# Substitutions in a minibinder against a Fibrobacter protein

The target was a major paralogous domain-containing protein from an unclassified Fibrobacter, or possibly one domain of it: MHKFHIPFLLVACMATSAFWGCGSDSNDEDDSFVNVGGQLWSKENLNIPIEGSFCYDSLSTNCEKYGRLYTWTMAMNIDESYATTELGKIKLPHQGICPAGSHLPSLSEWQQLDDYLNKHPSEKELFLNQIGGFYRPNSGFSNENIELLMWTSTEYDYSDRPYADKYNFAWLVVHRKNLTTTQDNPVKQVGASVRCIKNK

The starting design was a 73-residue minibinder: MKIIWMSLFKIQINGKKRKFRLIVFEEEDGTILNQIVEVDKDGNPIPNKEHDFMSKEMTLSEAIDFAEENFKD

Structure prediction before any mutation:
């Protein structure tokens, strides 16, 4: 985890009547976000420990390197029963496990960023550099340094009528080095990365 | 036989966006069957656009690579 660059001008805070500068902790937290495509996105994959979340290969050093992997219900901060049942309509923005003042991106918010990043490939590779793979309940960890999977707040709720378990899926975004970013909707029990977007 | 993994993905082949499903089944004896099937906009299988094979459980990346290699018109 990168430390915030803190230009603590405590004297400036006091000297400017400290009105806007005295919120140094609030200003320092802005250093964890970067403007990409016109919105403020977290610079790193989320690494907040939640019971049952994963470090790749169960190594704590991989959590420091890649952030943590979360199931969809963990990312959404909702009851685990929604892994196999419909959540349905939600109010946006949806905070999920993102820190106060930020939210778990919707698929639409990711698609907007994706349109931007695919036109700016060097910026994409700089921004999406924690390529930490994913976790599956039956097979464990896969694809370190190959794929970055990033959860959205958007549930997948129909269109695959031949399959009975259509409530088991949610949308995420897939990044592979030097390729355009794509979308997928795996089962909700996949452990994947989380990025957060700052509330406006 | 039970479904242990299912993923729905889209890729571009010859300039067209095409939609696929990876389904992983576990047989009663623990054997893994992977199925990759192209689906239409409603998620219905397209006839004669599927591959089934037994191996270890495929990853999403392997399924994407497989579809790019094996579903060329």
């Amino acid at each position: 985890m990168h430390k915030f660059h803190i230009p603590f001008l405590l004297v400036a805070c006091m000297a400017t009547s400290a009105f806007w500068g005295c919120g140094s902790d609030s200003n320092d937290e802005d250093d964890s976000f970067v403007n990409v495509g016109g919105q403020l996105w977290s610079k790193e994959n989320l690494n907040i420990p939640i019971e049952g979340s994963f470090c790749y290969d169960s190594l704590s050093t991989n959590c420091e390197k890649y952030g943590r992997l979360y199931t969809w219900t963990m990312a959404m901060n909702i009851d685990e029963s929604y892994a196999t049942t419909e959540l349905g309509k939600i109010k946006l923005p949806h905070q999920g496990i993102c820190p106060a003042g930020s939210h778990l991106p919707s698929l639409s918010e990711w698609q907007q960023l994706d349109d931007y990043l695919n036109k700016h490939p060097s910026e994409k590779e700089l921004f999406l550099n924690q390529i930490g793979g994913f976790y599956r309940p039956n097979s464990g960890f896969s694809n370190e340094n190959i794929e970055l999977l990033m959860w959205t707040s958007t549930e997948y709720d129909y269109s695959d009528r031949p399959y009975a378990d259509k409530y088991n899926f949610a949308w995420l975004v897939v990044h592979r080095k030097n390729l355009t970013t794509t979308q997928d909707n795996p089962v909700k029990q996949v452990g994947a990365s989380v990025r957060c977007i700052k509330n406006k | 036989m039970k479904i242990i993994w299912m993923s729905l993905f889209k890729i571009q082949i010859n300039g067209k966006k095409r939609k696929f499903r990876l389904i992983v089944f576990e047989e009663e004896d623990g054997t893994i069957l992977n199925q990759i099937v192209e689906v239409d906009k409603d998620g219905n299988p397209i006839p004669n656009k599927e591959h089934d094979f037994m191996s270890k459980e495929m990853t999403l990346s392997e399924a994407i690579d497989f579809a790019e290699e094996n579903f060329k018109d």

The site lay between target residues 134 and 190, on strands and loops that mix aromatic and aliphatic side chains with polar and charged ones. Residues with three-digit numbers below are the target's, and the rest are the binder's. All structures and binding changes were computed, and none was measured at the bench. The starting design could not be placed on the target with confidence.

## 1. I4L

The predicted effect of I4L was positive against the starting design. The binder now had a defined position, with the backbone of Leu4, in its first strand, hydrogen bonded to the backbone of target Val187. Either side chain permits such a bond, so any advantage of leucine was probably indirect, perhaps from moving the branch point away from the main chain. Leu4 was carried forward.

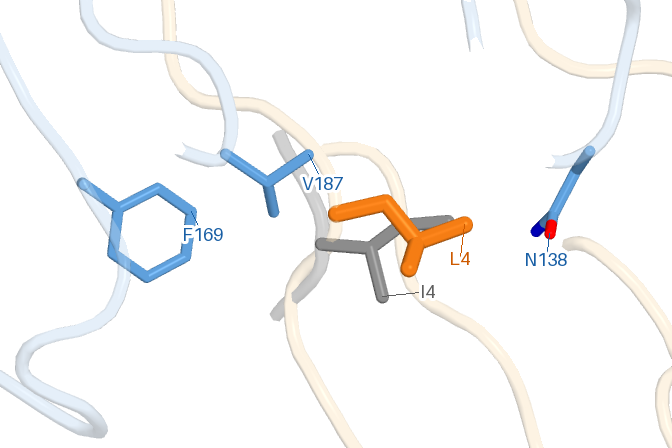
I4L near target Asn138, Phe169 and Val187, with the old binder laid onto the new pose; in the close-ups the old side chain is gray, the new one orange and target residues blue. Here and below, any dashes link polar atoms that lie close in one sampled model; the text goes by what most predictions agree on, which may be fewer bonds.

## 2. L8F + I64H

Together, L8F + I64H had a strongly negative predicted effect. Leu8, in the first strand, had only grazed target Gln183 and Asp184, while Ile64, in the first helix, had packed against Arg176. The variant had no reliable placement. Extra bulk at position 8 or polarity at 64 could have been responsible, and both substitutions were dropped.

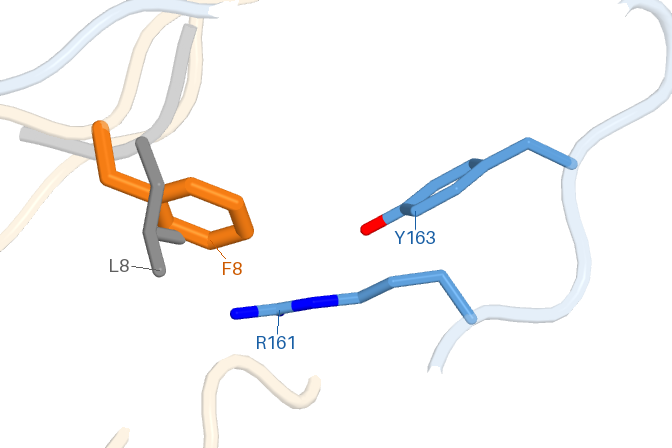
L8F with target Arg161 and Tyr163.

## 3. M58E

M58E was negative in its predicted effect and was discarded. Met58, in a binder loop, had hydrogen bonded through its backbone to target Arg136, and with glutamate the binding position became uncertain. An acid near an arginine might look attractive, but the old contact did not involve the side chain and does not explain the loss.

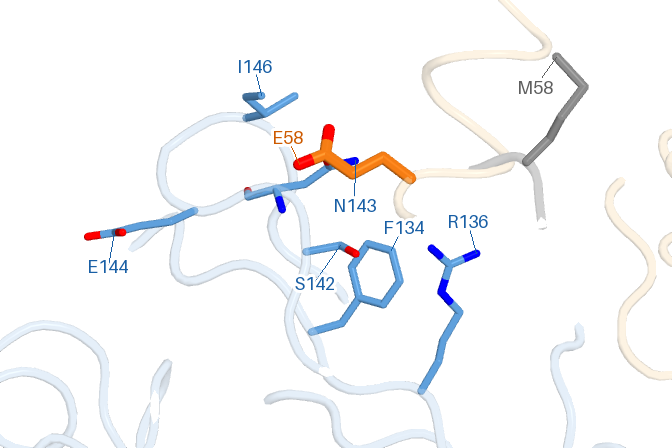
M58E, laid onto the earlier pose, near target Phe134, Arg136 and Asn143.

## 4. L60Y

For L60Y, the predicted effect was large and negative. Leu60, in the first helix, had rested against target Val174. With tyrosine the binder no longer docked convincingly, which suggests too little room for a rigid aromatic ring. Leucine stayed.

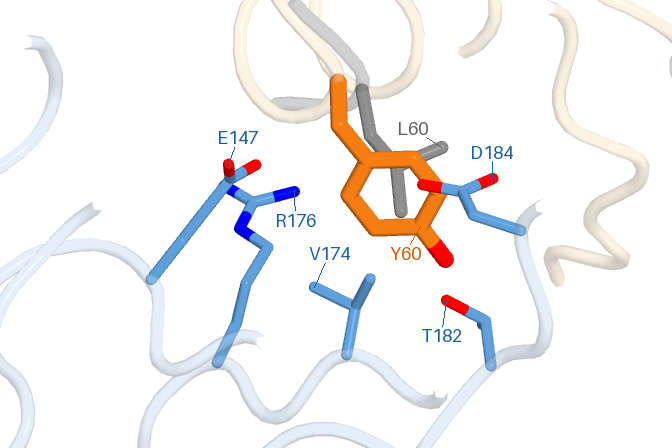
L60Y, laid onto the earlier pose, among target Glu147, Val174, Arg176, Thr182 and Asp184.

## 5. K2Y + S61T

The pair K2Y + S61T gave a strongly positive predicted effect. Lys2, in the first strand, had made no lasting contact, whereas Tyr2 packed against target Lys166 and Tyr167. A ring can lie along a lysine's aliphatic stem, and the substitution also removed a positive charge from that neighborhood.

In the helix, Thr61 preserved the hydrogen bonds of Ser61 to target Glu147 and Arg176. It still packed against Arg176 and now also met Ile146, as its extra methyl group might allow. Elsewhere, binder Leu4 and Glu26 gained contacts with Tyr167, while Asp65 lost a salt bridge to Arg176. The gain cannot be assigned to either substitution alone, and both entered the best design so far.

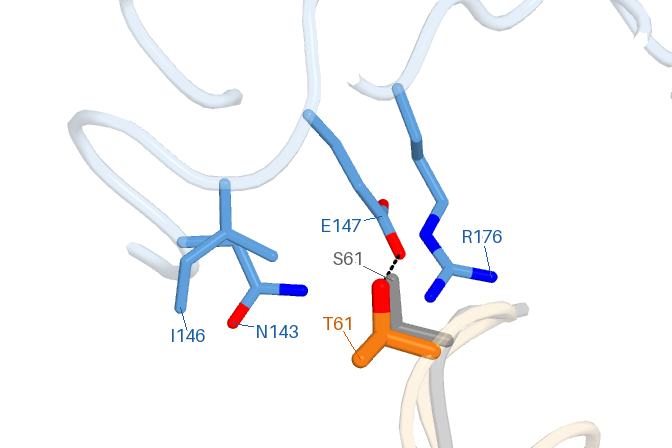
S61T with target Asn143, Ile146, Glu147 and Arg176.

## 6. L60T

L60T had a positive predicted effect and was kept. Leu60 had packed against target Val174 and Thr182, while Thr60 hydrogen bonded to Asp184. Binder Thr59 lost its packing with Asn143. Given the earlier tyrosine result, this position seemed to suit a compact side chain that holds its hydroxyl close to the helix, within reach of the aspartate.

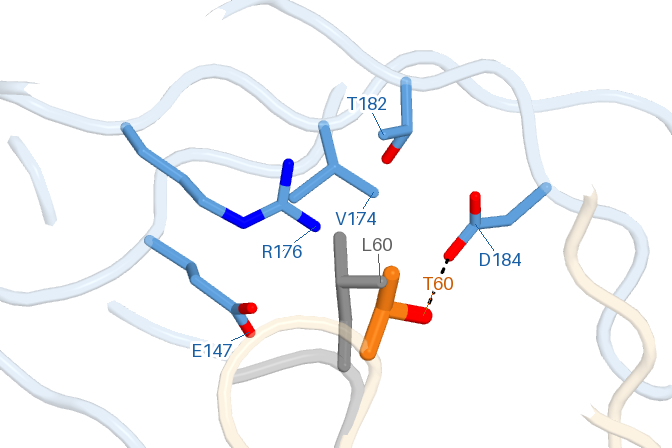
L60T among target Glu147, Val174, Arg176, Thr182 and Asp184.

## 7. M6I

With M6I, the predicted effect was sharply negative. Met6, in the first strand, had packed against target Tyr156, Phe169 and Asn185, and paired its backbone with that of Asn185. Ile6 held on to Asn185 but lost the aromatic contacts. A shorter, β-branched side chain probably could not reach the rings as flexible methionine did, and Met6 was retained.

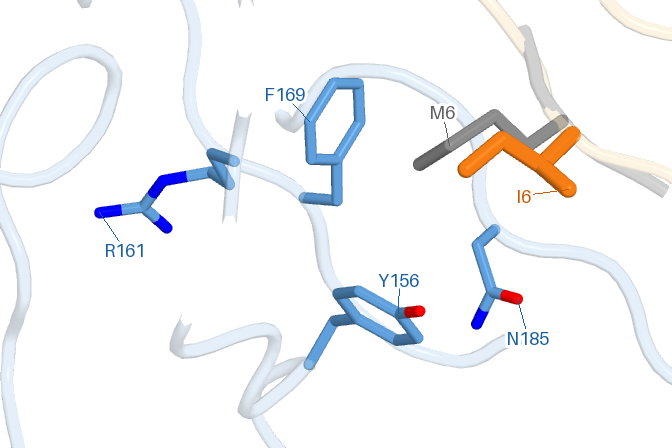
M6I with target Tyr156, Arg161, Phe169 and Asn185.

## 8. E26H

The predicted effect of E26H was essentially neutral. In the best design so far, Glu26 of the second strand only brushed target Asn138, and histidine did the same. Binder Ser7 lost a hydrogen bond to Asp184 at no evident cost. The negative charge at position 26 appeared dispensable, but with nothing gained, glutamate stayed.

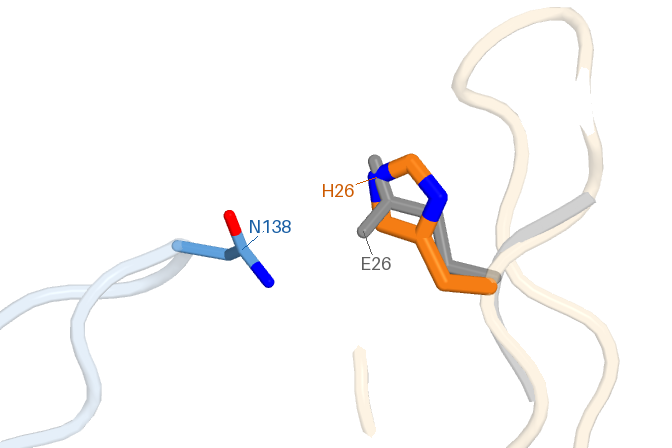
E26H beside target Asn138.

## 9. F9Y

F9Y produced a large negative predicted effect and was rejected. Phe9, in the first strand, had made only glancing contact with target Thr182, yet adding a hydroxyl left the complex poorly defined. The interface contacts do not account for this, though the hydroxyl may have disturbed the binder's own packing.

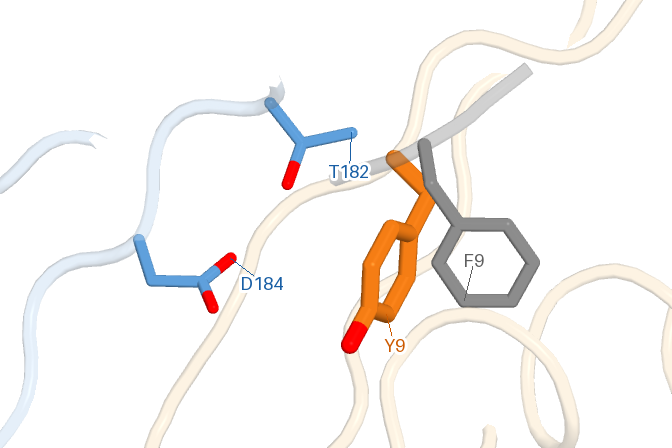
F9Y near target Thr182 and Asp184.

## 10. I3V

I3V made no appreciable difference to predicted binding. Ile3, in the first strand, had packed against target Tyr163 and Phe169, and the shorter valine kept only Phe169. Reaching Tyr163 therefore seemed to add little. The best design so far kept isoleucine.

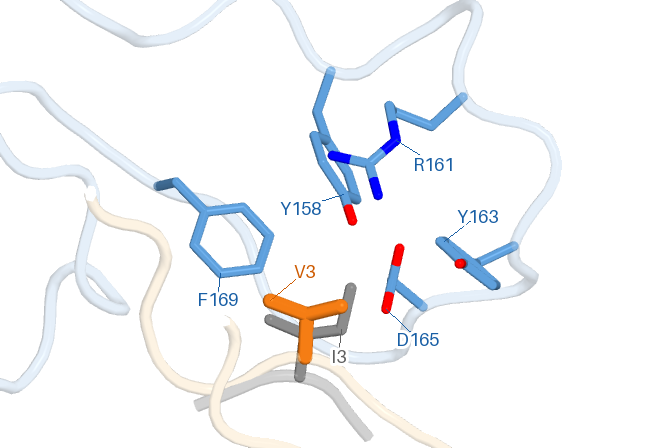
I3V with target Tyr158, Arg161, Tyr163, Asp165 and Phe169.

## 11. M6L + M58Q

The combined predicted effect of M6L + M58Q was strongly negative. Leu6 kept methionine's packing with target Tyr156 and Phe169 and the backbone bond to Asn185, but no longer packed against Asn185. In the loop, Gln58 lost the backbone hydrogen bond that Met58 had made to Arg136.

The binder also shifted. Its Tyr2, Leu4 and Glu26 picked up contacts with Asn138, Arg136 and Ser139, respectively, while Trp5 lost its packing with Arg136 and Val190 and its hydrogen bond to Asp184. Each position had already fared poorly with another substitution, so either could have contributed. Neither change was kept.

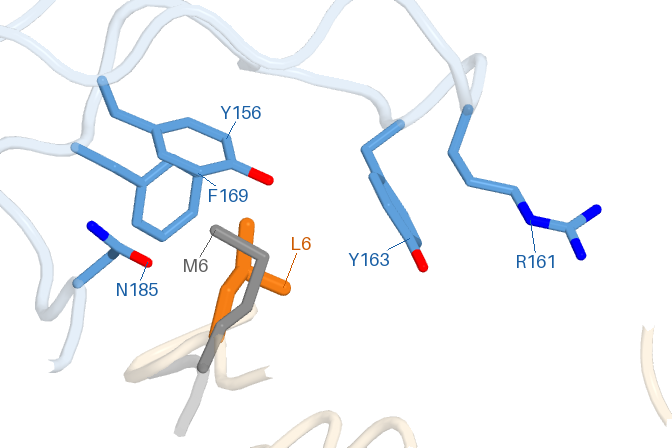
M6L with target Tyr156, Tyr163, Phe169 and Asn185.

## 12. W5E

For W5E, the prediction was a large negative effect. Trp5, in the first strand, had packed against target Phe134, Arg136, Leu149, Asp184, Pro186 and Val190, and hydrogen bonded to Asp184. With glutamate, no dependable binding position remained. The indole offers a broad nonpolar face and a hydrogen bond donor, whereas glutamate would leave space unfilled and bring negative charge toward Asp184. Trp5 stayed.

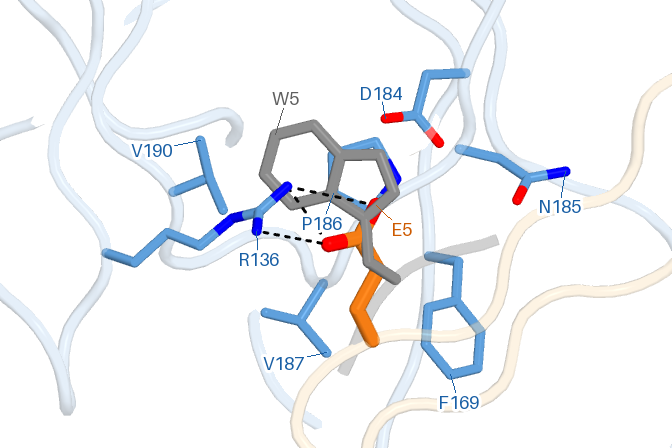
W5E among target Arg136, Asp184, Pro186 and Val190.

## 13. I64R

The predicted effect of I64R was also strongly negative. In the best design so far, helix residue Ile64 made only light contact with target Arg176. Arg64 put a positive charge close to that arginine, making repulsion a likely cause. Histidine here had also been part of an unfavorable variant, though alongside L8F. Isoleucine was retained.

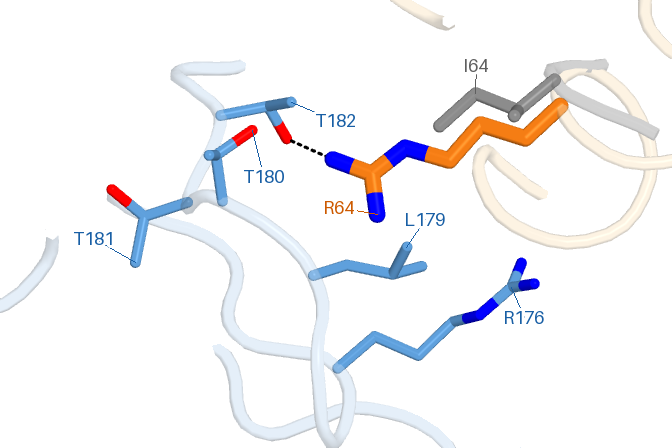
I64R near target Arg176, Leu179 and Thr182.

## 14. E26D

E26D had a markedly negative predicted effect and was dropped. Where Glu26 had scarcely met target Asn138, Asp26 packed against it and hydrogen bonded to Asn138 and Ser139. The binder shifted, bringing Ile3 against Tyr167, Leu4 against Arg136 and Glu57 against Phe134. Meanwhile Trp5 lost the same contacts with Arg136, Asp184 and Val190 as in variant 11. Since histidine had been tolerated, the trouble was probably that aspartate favored a position that unseated the tryptophan.

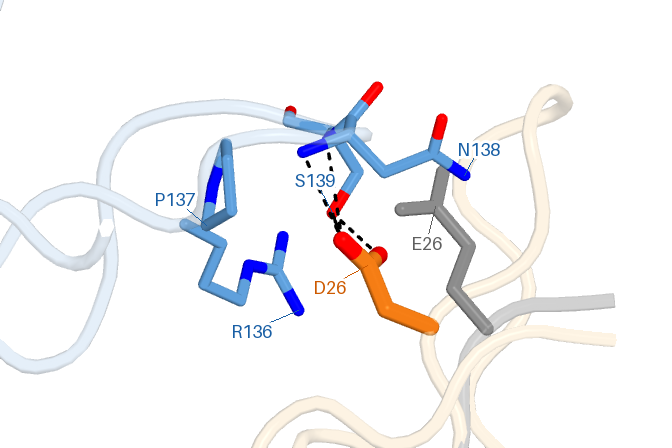
E26D near target Arg136, Pro137, Asn138 and Ser139, with the old binder laid onto the new pose.

## 15. T61Y

T61Y gave a negative predicted effect. Thr61 had packed against target Ile146, Glu147 and Arg176 and hydrogen bonded to Glu147. Tyr61 instead reached the backbone of Val174 and Thr180 with hydrogen bonds and packed against Val174, Arg176, Leu179 and Thr182. Binder Ser7 and Thr59 lost contacts with Asp184 and Phe134, respectively. The new interactions apparently did not make up for leaving Glu147, which both serine and threonine had engaged, so Thr61 stayed.

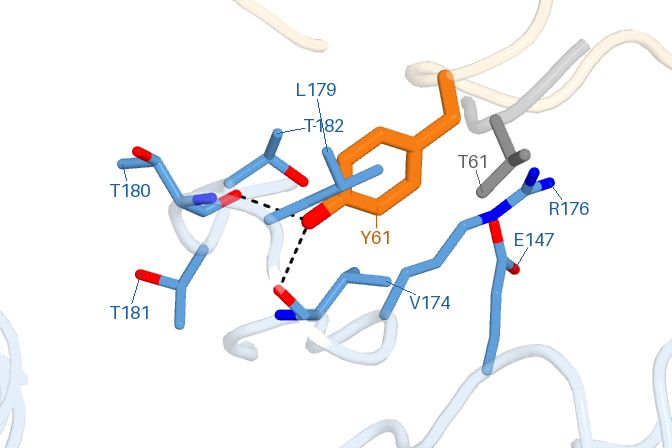
T61Y among target Glu147, Val174, Arg176, Leu179, Thr180 and Thr182.

## 16. L8A

The predicted effect of L8A was positive, and it was kept. Leu8 had skimmed target Thr182 and Gln183, while Ala8 only grazed Thr182, and binder Ser7 lost its hydrogen bond to Asp184. These contacts do not explain the gain. Less bulk may have let the strand settle, which would fit the result of L8F + I64H, although that pair did not isolate position 8.

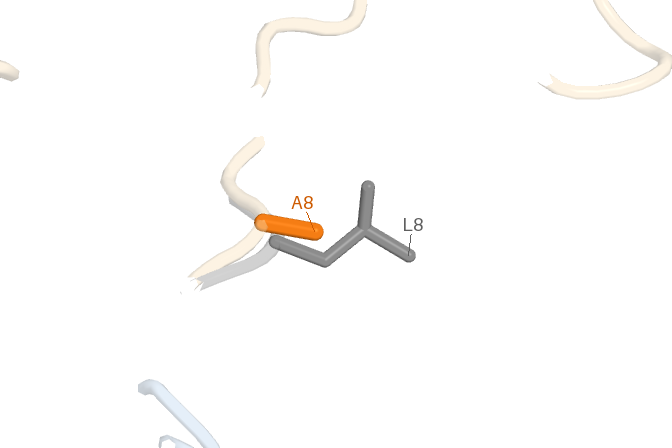
L8A, with no target residue close enough to be drawn.

## The final design

The best design overall combined K2Y + I4L + L8A + L60T + S61T: MYILWMSAFKIQINGKKRKFRLIVFEEEDGTILNQIVEVDKDGNPIPNKEHDFMSKEMTTTEAIDFAEENFKD

Its predicted effect relative to the start was strongly positive, and its interface was modelled with confidence.

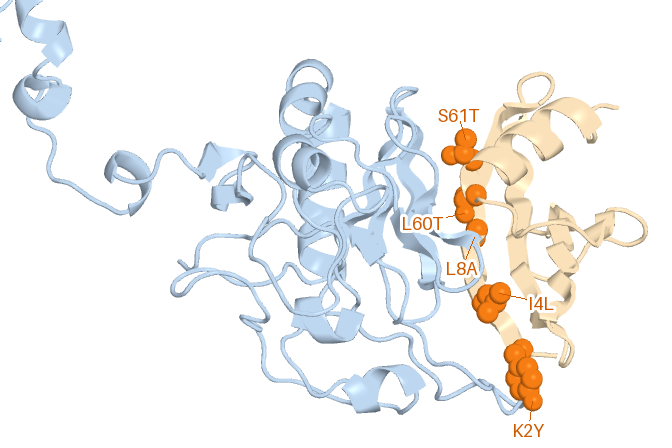
The final complex, with the target pale blue, the binder pale orange and side chains that differ from the start as orange spheres.

## What the target wants from a binder

The predictions favor an interface built on the binder's first strand, with Leu4 and Met6 pairing their backbones with target Val187 and Asn185. Between them, tryptophan at position 5 covers a largely nonpolar patch and hydrogen bonds to Asp184. Position 6 is best served by flexible methionine reaching Tyr156 and Phe169, while position 3 accepts isoleucine or valine against Phe169. Tyr2 and Leu4 pack against Tyr167, although Tyr2 was only tested together with Thr61.

In the helix, the predictions favor small hydroxyl side chains, with Thr60 facing Asp184 and Thr61 facing Glu147 and Arg176. In the final model, binder Glu57 and Glu26 added salt bridges to Arg136 and Lys166, though Glu57 was never varied and histidine had earlier served as well at 26. Away from the main contacts, alanine is favored at 8, phenylalanine at 9 and methionine at 58.

The predictions argue against tyrosine at 9, 60 or 61, isoleucine at 6, glutamate at 5 or 58, aspartate at 26, and a positive charge at 64 beside Arg176. They also disfavor new contacts gained at the cost of displacing Trp5.